# Fitting a minibinder to an anti-sigma factor antagonist

How does a small protein cover an exposed hydrophobic patch while also satisfying the charged and polar groups around it? That was the problem posed by this site on an anti-sigma factor antagonist from Streptomycetaceae. Leucines and a phenylalanine lay across its helices, with arginines on one side and a loop bearing an aspartate on another.

The target had this sequence: MTDDVRLSVGETSGPLAVARLDGELDMMSAPEVYVRATELLESHPHLVLDLSGVTFCDSTGFNVLLRLRRRVLEAEGWLALAAPPPKVGQLLALTGTEDVFAVYDSPAAAVAAHPGDDAGTTAAPRDTGRP

The starting binder, 73 residues long, had this one: SNDEGLTPEEANKKEIREVMKRIAKNIPLLRIKLARLIRIGPESGAVARAIKQTKKDIKLFQSFQKAWKAMVQ

This is the structural model for those sequences.
């Protein structure tokens, strides 16, 4: 029986990874979540974090999201938060970080909203050939 | 422009300070929201829940400020 927070990698699509965070995001779990997520960024600079399984988040845990955002930007990537539970959504509003993070109702919505491969220069031009 | 070369700890503290500035702007807004809800009156269940939640939000926000202020020292 493990009540520890877990970062589980789901789908990957080239430079984009979808990962789910389950459990309590706090002082006890934050270091491992950060390490696991930054390891993922080595191969996938674009990250969708599915927050639907987060049951608790305090100031230390929220700071992990801020640190990850910085690391993603340093990797010239994109970070999206998906399906934040109501308590996390309220925390985003309280901290005034709704404009800092890209927030979506679901991982699928975040993936669909991904701005393409601008972190990678290998992305094909979008819609340039449409009549 | 001098973020390059910052240790992870230094970069994190810089970002916390930036977020704290955003948080500081939001406390007065929450207090205004609370005052408006109180003027409407808590007799409505929806308004009563909003008052309770807004008070919780202010307390949570203040606890973040306290914890993060200590962290960036």
């Amino acid at each position: 029986m493990t009540d520890d927070v877990r970062l589980s990698v789901g789908e990957t699509s080239g430079p984009l990874a979808v990962a789910r965070l389950d459990g309590e995001l706090d002082m006890m779990s934050a270091p491992e979540v950060y390490v696991r997520a930054t390891e993922l960024l080595e191969s996938h600079p674009h990250l969708v974090l599915d927050l639907s399984g987060v049951t608790f988040c305090d100031s230390t845990g929220f700071n992990v999201l801020l640190r990850l955002r910085r690391r993603v930007l340093e990797a010239e990537g994109w970070l999206a938060l998906a399906a934040p539970p109501p308590k996390v959504g309220q925390l985003l509003a309280l901290t005034g970080t709704e404009d800092v993070f890209a927030v979506y109702d679901s991982p699928a919505a975040a993936v669909a909203a991904h701005p393409g491969d601008d972190a990678g220069t290998t992305a094909a031009p979008r819609d340039t050939g449409r009549p | 422009s001098n973020d390059e070369g910052l240790t992870p700890e230094e970069a994190n503290k810089k970002e916390i300070r930036e977020v704290m500035k955003r948080i500081a702007k939001n406390i007065p807004l929450l207090r205004i929201k609370l005052a408006r809800l109180i003027r409407i009156g808590p007799e409505s269940g929806a308004v009563a829940r909003a008052i309770k939640q807004t008070k919780k939000d202010i307390k949570l926000f203040q606890s973040f400020q306290k914890a993060w202020k200590a962290m960036v020292q």

Every structure and every effect on binding described here was inferred by computation, and none was observed in an experiment.

The binder met the site mainly through two helices. The first ran past the target's Asn63, Leu66, Arg67, Arg69 and Arg70, while the second laid hydrophobic side chains against the target's Ser59, Phe62, Leu91 and Leu94. Each trial made a substitution in the running best and was compared with it.

## Trial 1: W68F

Computed binding went up with W68F, in the binder's second helix. Trp68 had hydrogen-bonded to the backbone of the target's Ser59 and rested against Ser59, Phe62 and Leu66. Phe68 kept only the packing with Ser59. Elsewhere, the binder's Arg22 gained a backbone hydrogen bond and packing with target Gly96, binder Val19 left target Thr97, and binder Asp3 came near the like-charged target Glu74.

The local losses did not explain the gain, although the smaller ring may have let the binder settle differently. W68F was carried forward.

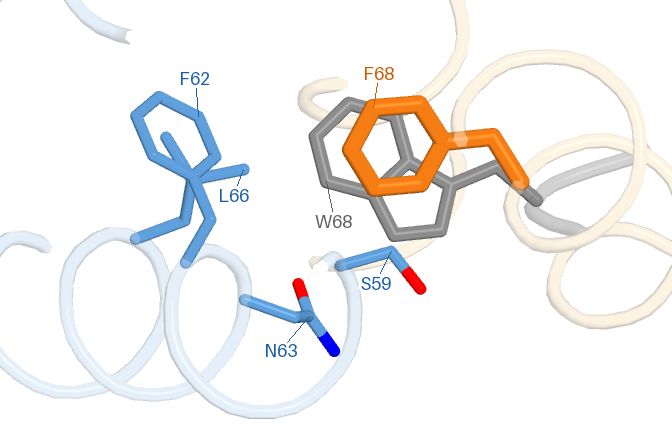
W68F is shown with the old side chain in gray, the new one in orange, and the target's Ser59, Phe62, Asn63 and Leu66 in blue. These views use one predicted model apiece and draw its polar contacts as dashes; the text follows the consensus of the predictions, so the two can differ.

## Trial 2: E4W

E4W left computed binding about where it was. The position lay in the loop near the binder's amino terminus, where neither glutamate nor tryptophan made lasting contact with the target. The binder's Leu60 lost its packing against target Leu91, at no evident cost. A large ring apparently offered little without a surface to rest on, and Glu4 stayed.

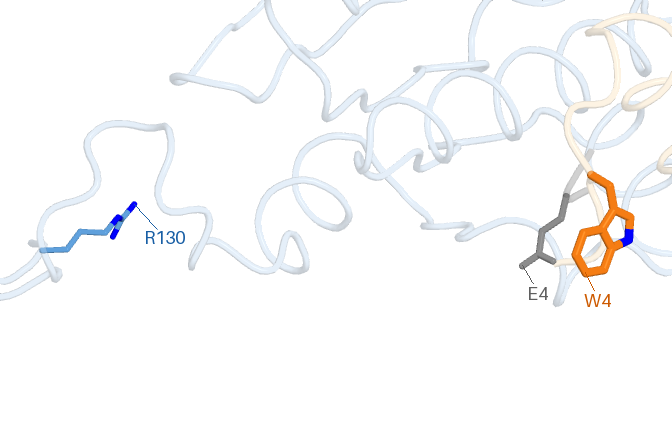
E4W is shown with the target's Arg130.

## Trial 3: E15D

With E15D, in the first helix, computed binding went up sharply. The binder's Glu15 had formed a salt bridge with target Arg69, whereas Asp15 paired with target Arg70. The close approach between binder Asp3 and target Glu74 also disappeared.

Aspartate carries the same charge as glutamate on a side chain one methylene shorter. That shorter reach probably suited Arg70, and relief of the nearby repulsion may have contributed. E15D joined W68F in the running best.

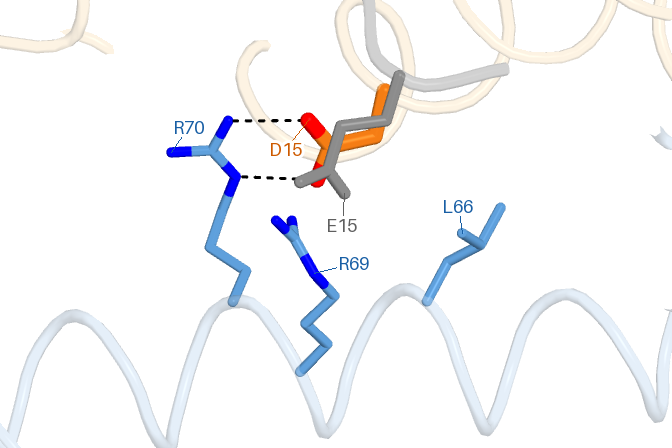
E15D appears with the target's Leu66, Arg69 and Arg70.

## Trial 4: N12R

N12R sent computed binding down a long way. In the binder's first helix, Asn12 had hydrogen-bonded to target Asn63 and lain against target Arg67. Arg12 still touched Arg67, but it gave up the hydrogen bond and brought positive charges together. Those changes likely outweighed a new contact between binder Met71 and target Asn63. The running best kept its asparagine.

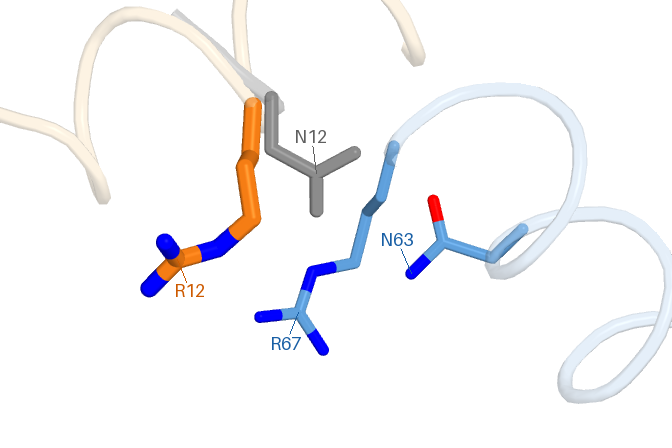
N12R is drawn with the target's Asn63 and Arg67.

## Trial 5: I16T

Computed binding went down when I16T was made in the first helix. The binder's Ile16 had packed against target Asn63, and Thr16 hydrogen-bonded to it instead. Meanwhile, binder Asn12 lost its own hydrogen bond to Asn63, binder Val19 lost contact with target Phe62, and binder Met71 came against Asn63.

The new hydrogen bond thus seemed merely to replace an existing one, at the price of nonpolar packing. Ile16 was retained.

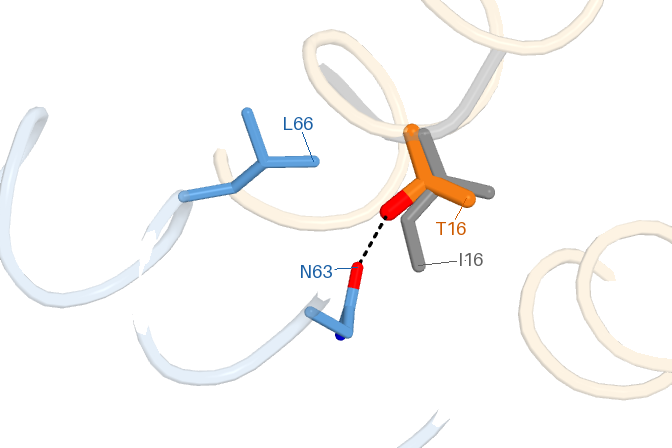
I16T is shown with the target's Asn63 and Leu66.

## Trial 6: D15Y

After D15Y, computed binding went down steeply. The binder's Asp15 had supplied a salt bridge to target Arg70, which a neutral tyrosine could not form. Tyr15 could not be placed reliably, so its contacts remained uncertain. Loss of the short, acidic side chain was a plausible cause, perhaps compounded by the bulk of the ring. Asp15 stayed.

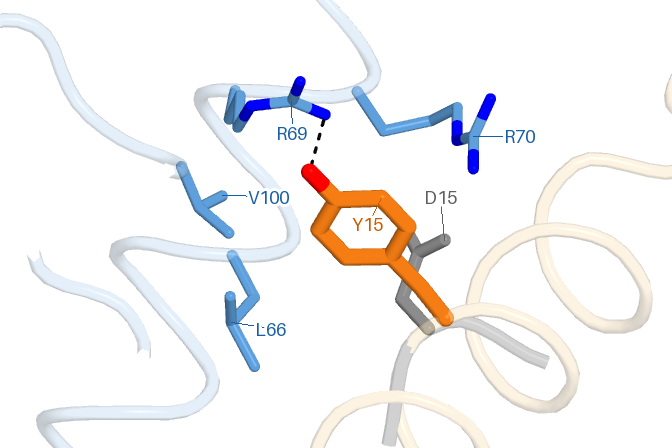
D15Y appears with the target's Leu66, Arg69, Arg70 and Val100.

## Trial 7: R22I

The substitution R22I brought computed binding down. From the binder's first helix, Arg22 had reached a target loop, lying against Gly96, hydrogen-bonding to its backbone and forming a salt bridge with Asp99. Ile22 offered only packing, against the target's Thr95 and Gly96. A hydrocarbon side chain was presumably a poor exchange beside backbone groups and a carboxylate, and Arg22 was kept.

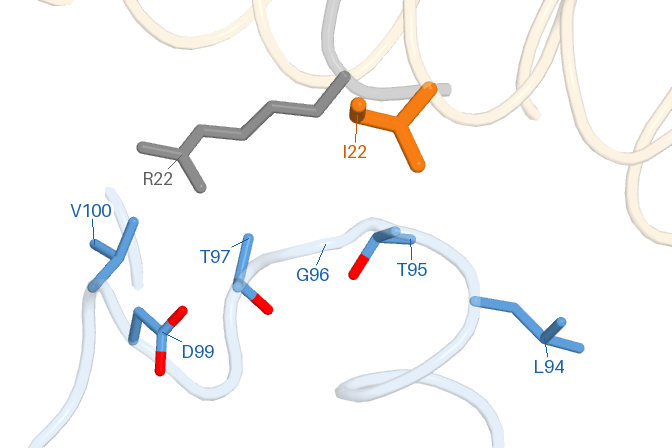
R22I is drawn with the target's Leu94, Thr95, Gly96, Thr97, Asp99 and Val100.

## Trial 8: F61L

The substitution F61L, in the second helix, moved computed binding up. The binder's Phe61 had rested on target Leu94, and Leu61 touched both Leu94 and Thr95. Packing was lost elsewhere, between binder Val19 and target Thr95, binder Arg22 and target Gly96, and binder Leu60 and target Leu94.

A branched aliphatic side chain may have fitted this spot better than a flat ring, although the mixed contact changes did not settle the matter. F61L was carried forward with W68F and E15D.

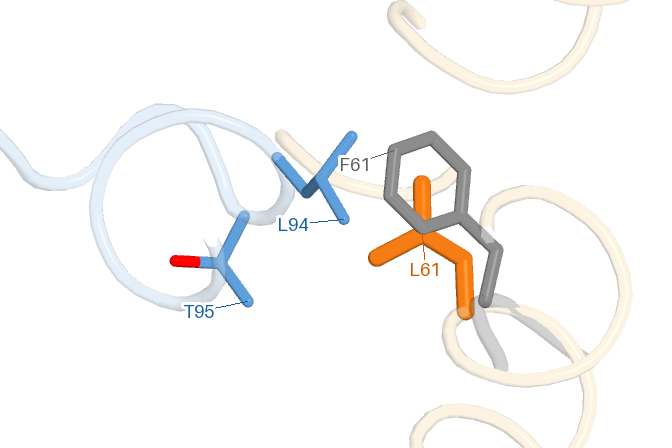
F61L is shown with the target's Leu94 and Thr95.

## Trial 9: D57Y

Computed binding held roughly steady with D57Y. In the binder's second helix, Asp57 had hydrogen-bonded to target Gln90 and leaned on target Leu94. Tyr57 lay against both residues but lacked the hydrogen bond. The added packing may have offset the lost polar contact, and the running best remained as it was.

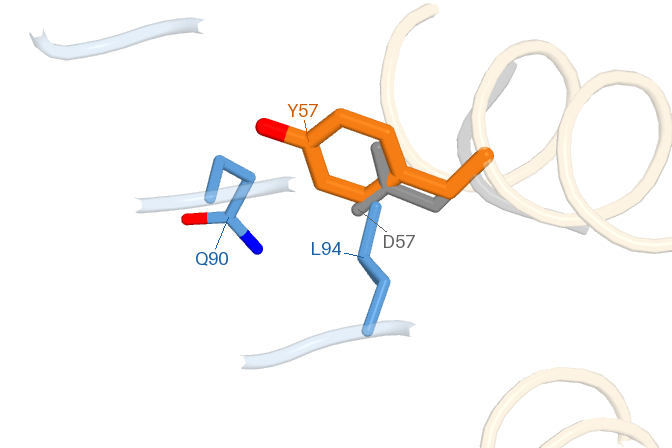
D57Y appears with the target's Gln90 and Leu94.

## Trial 10: D57N

D57N made little difference to computed binding. The binder's Asn57 preserved the contact with target Leu94 but lost the hydrogen bond to target Gln90, this time with no added packing. Taken with the tyrosine result, this suggested that neither that bond nor the negative charge contributed much. The substitution was not kept.

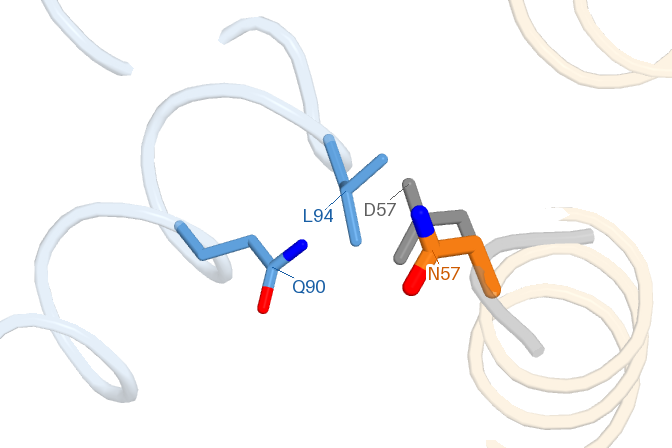
D57N is drawn with the target's Gln90 and Leu94.

## Trial 11: L61V

With L61V, computed binding was essentially unchanged. The binder's Val61 still met target Leu94 but no longer reached Thr95 as leucine had. Binder Arg22 regained its packing against target Gly96, and binder Asn26 gained a hydrogen bond to the backbone of target Ala93.

Those gains may have compensated, or a compact aliphatic side chain may have mattered more than the Thr95 contact itself. Leu61 remained in the running best.

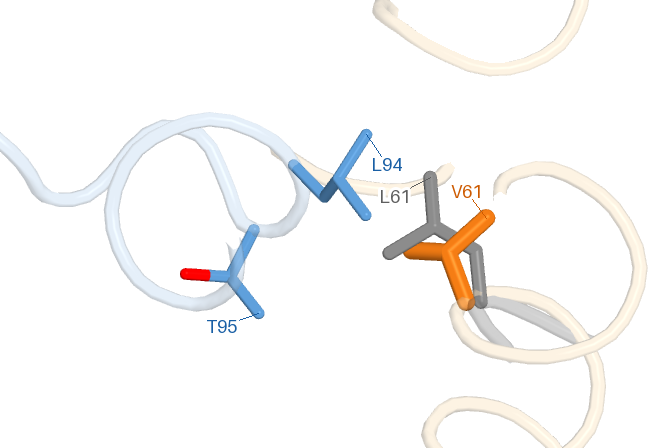
L61V is shown with the target's Leu94 and Thr95.

## Trial 12: F64W

F64W moved computed binding neither clearly up nor down. In the binder's second helix, Phe64 had nestled among the target's Asp58, Ser59, Phe62 and Leu91. Trp64 kept all of those neighbors and also reached target Thr95. The site apparently had room for a larger aromatic ring without rewarding it, and Phe64 stayed.

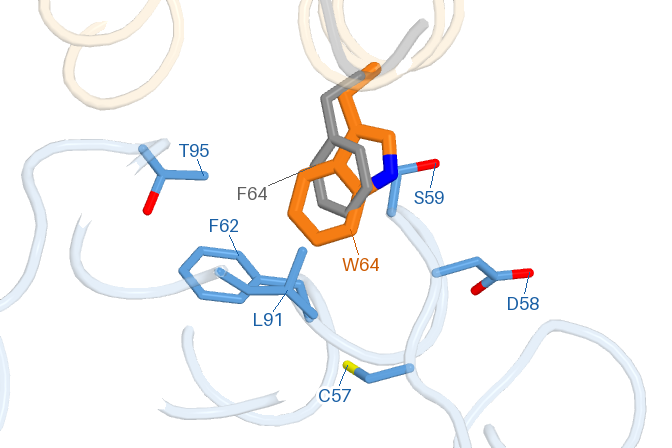
F64W appears with the target's Cys57, Asp58, Ser59, Phe62, Leu91 and Thr95.

## Trial 13: E4A

Computed binding stayed about level after E4A. Like the glutamate before it, Ala4 in the binder's loop found no stable partner on the target. Acidic, aromatic and small side chains had now fared alike here, as would be expected of a position outside the interface. The running best did not change.

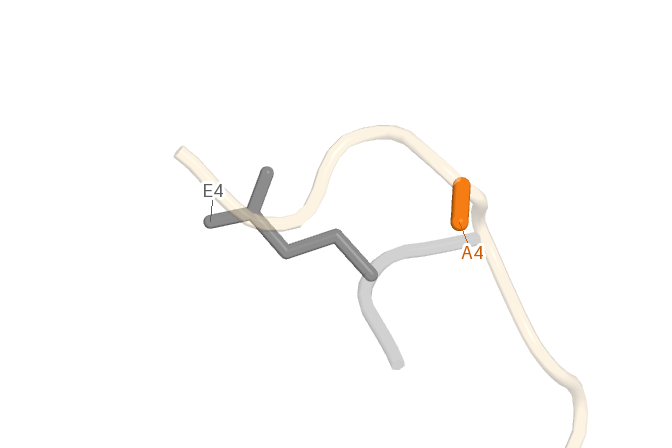
E4A is shown with no target residue near enough to be drawn.

## Trial 14: F68S

F68S drove computed binding far down. In the running best, the binder's Phe68 lay against both Ser59 and Phe62 of the target. Ser68 only grazed Ser59, and a new contact between binder Phe64 and target Thr95 did not make up the difference.

Since phenylalanine had outranked tryptophan, the position seemed to have a preferred size, with serine too small and polar to cover the target's Phe62. Phe68 was retained.

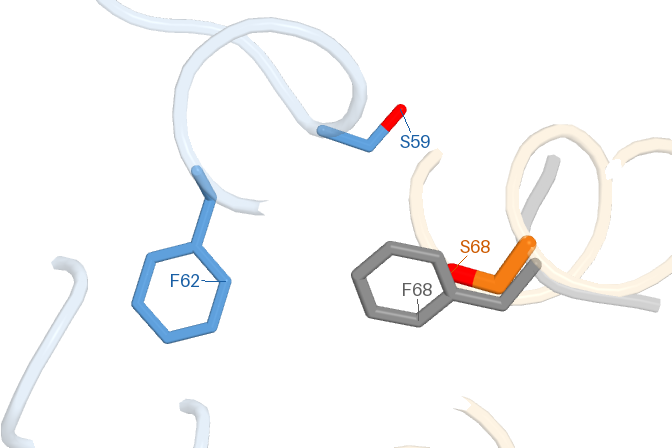
F68S is drawn with the target's Ser59 and Phe62.

## Trial 15: A11W

No appreciable change in computed binding followed A11W. In the binder's first helix, both Ala11 and Trp11 rested against target Arg70, but with tryptophan present, binder Asp3 lost its salt bridge to that arginine. Any benefit from the ring may have been cancelled by that loss, or both effects may have been small. Ala11 stayed.

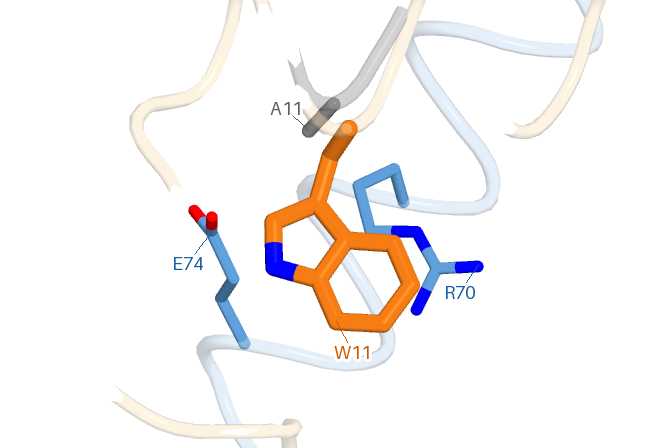
A11W is shown with the target's Arg70 and Glu74.

## Trial 16: Q53K

Q53K left computed binding much the same. Gln53, in the binder's second helix, had only brushed target Gln90, and Lys53 did likewise. The position probably lay too far toward the rim for an added positive charge to matter, and the substitution was not carried forward.

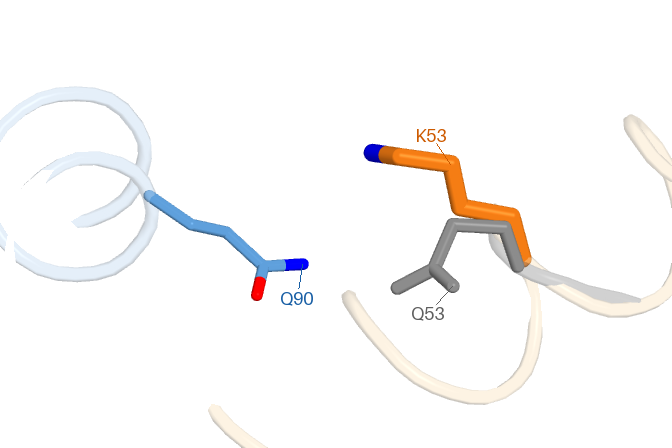
Q53K appears with the target's Gln90.

## E15D/F61L/W68F and what the target favored

The best design overall carried E15D/F61L/W68F. Its computed binding was far above that of the start, and its interface was predicted with confidence.

Its sequence was: SNDEGLTPEEANKKDIREVMKRIAKNIPLLRIKLARLIRIGPESGAVARAIKQTKKDIKLLQSFQKAFKAMVQ

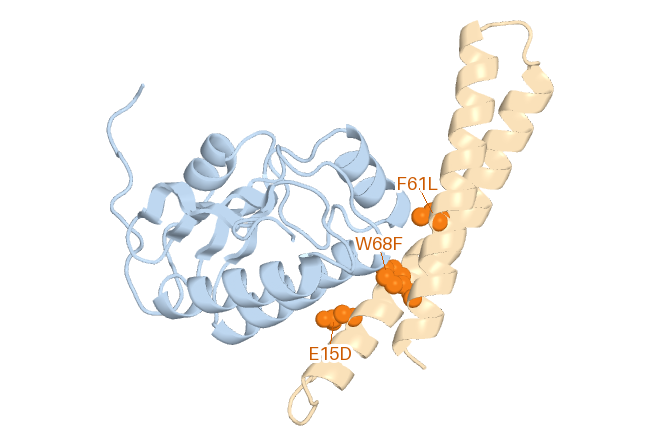
The whole final complex is shown with the target in pale blue, the binder in pale orange and the E15D/F61L/W68F side chains as orange spheres.

Along the binder's first helix, the predictions favored closely matched chemistry. Position 15 did best with a short acid paired with target Arg70, and position 12 with a neutral amide bonded to target Asn63, beside a nonpolar isoleucine at 16. At position 22, arginine suited the target's Gly96 backbone and Asp99.

Along the second helix, they favored hydrophobic side chains of suitable size: leucine or valine at 61 against target Leu94, phenylalanine or tryptophan at 64 against target Phe62 and Leu91, and phenylalanine at 68 against target Ser59 and Phe62. Binder positions 4, 11, 53 and 57 were indifferent to the substitutions tried.

The choices to avoid, by these predictions, were above all an arginine at 12 beside target Arg67, a tyrosine in place of the acid at 15, and a small polar residue at 68. Threonine at 16 and isoleucine at 22 were also disfavored, as were the longer acid at 15 and the bulkier rings of Phe61 and Trp68.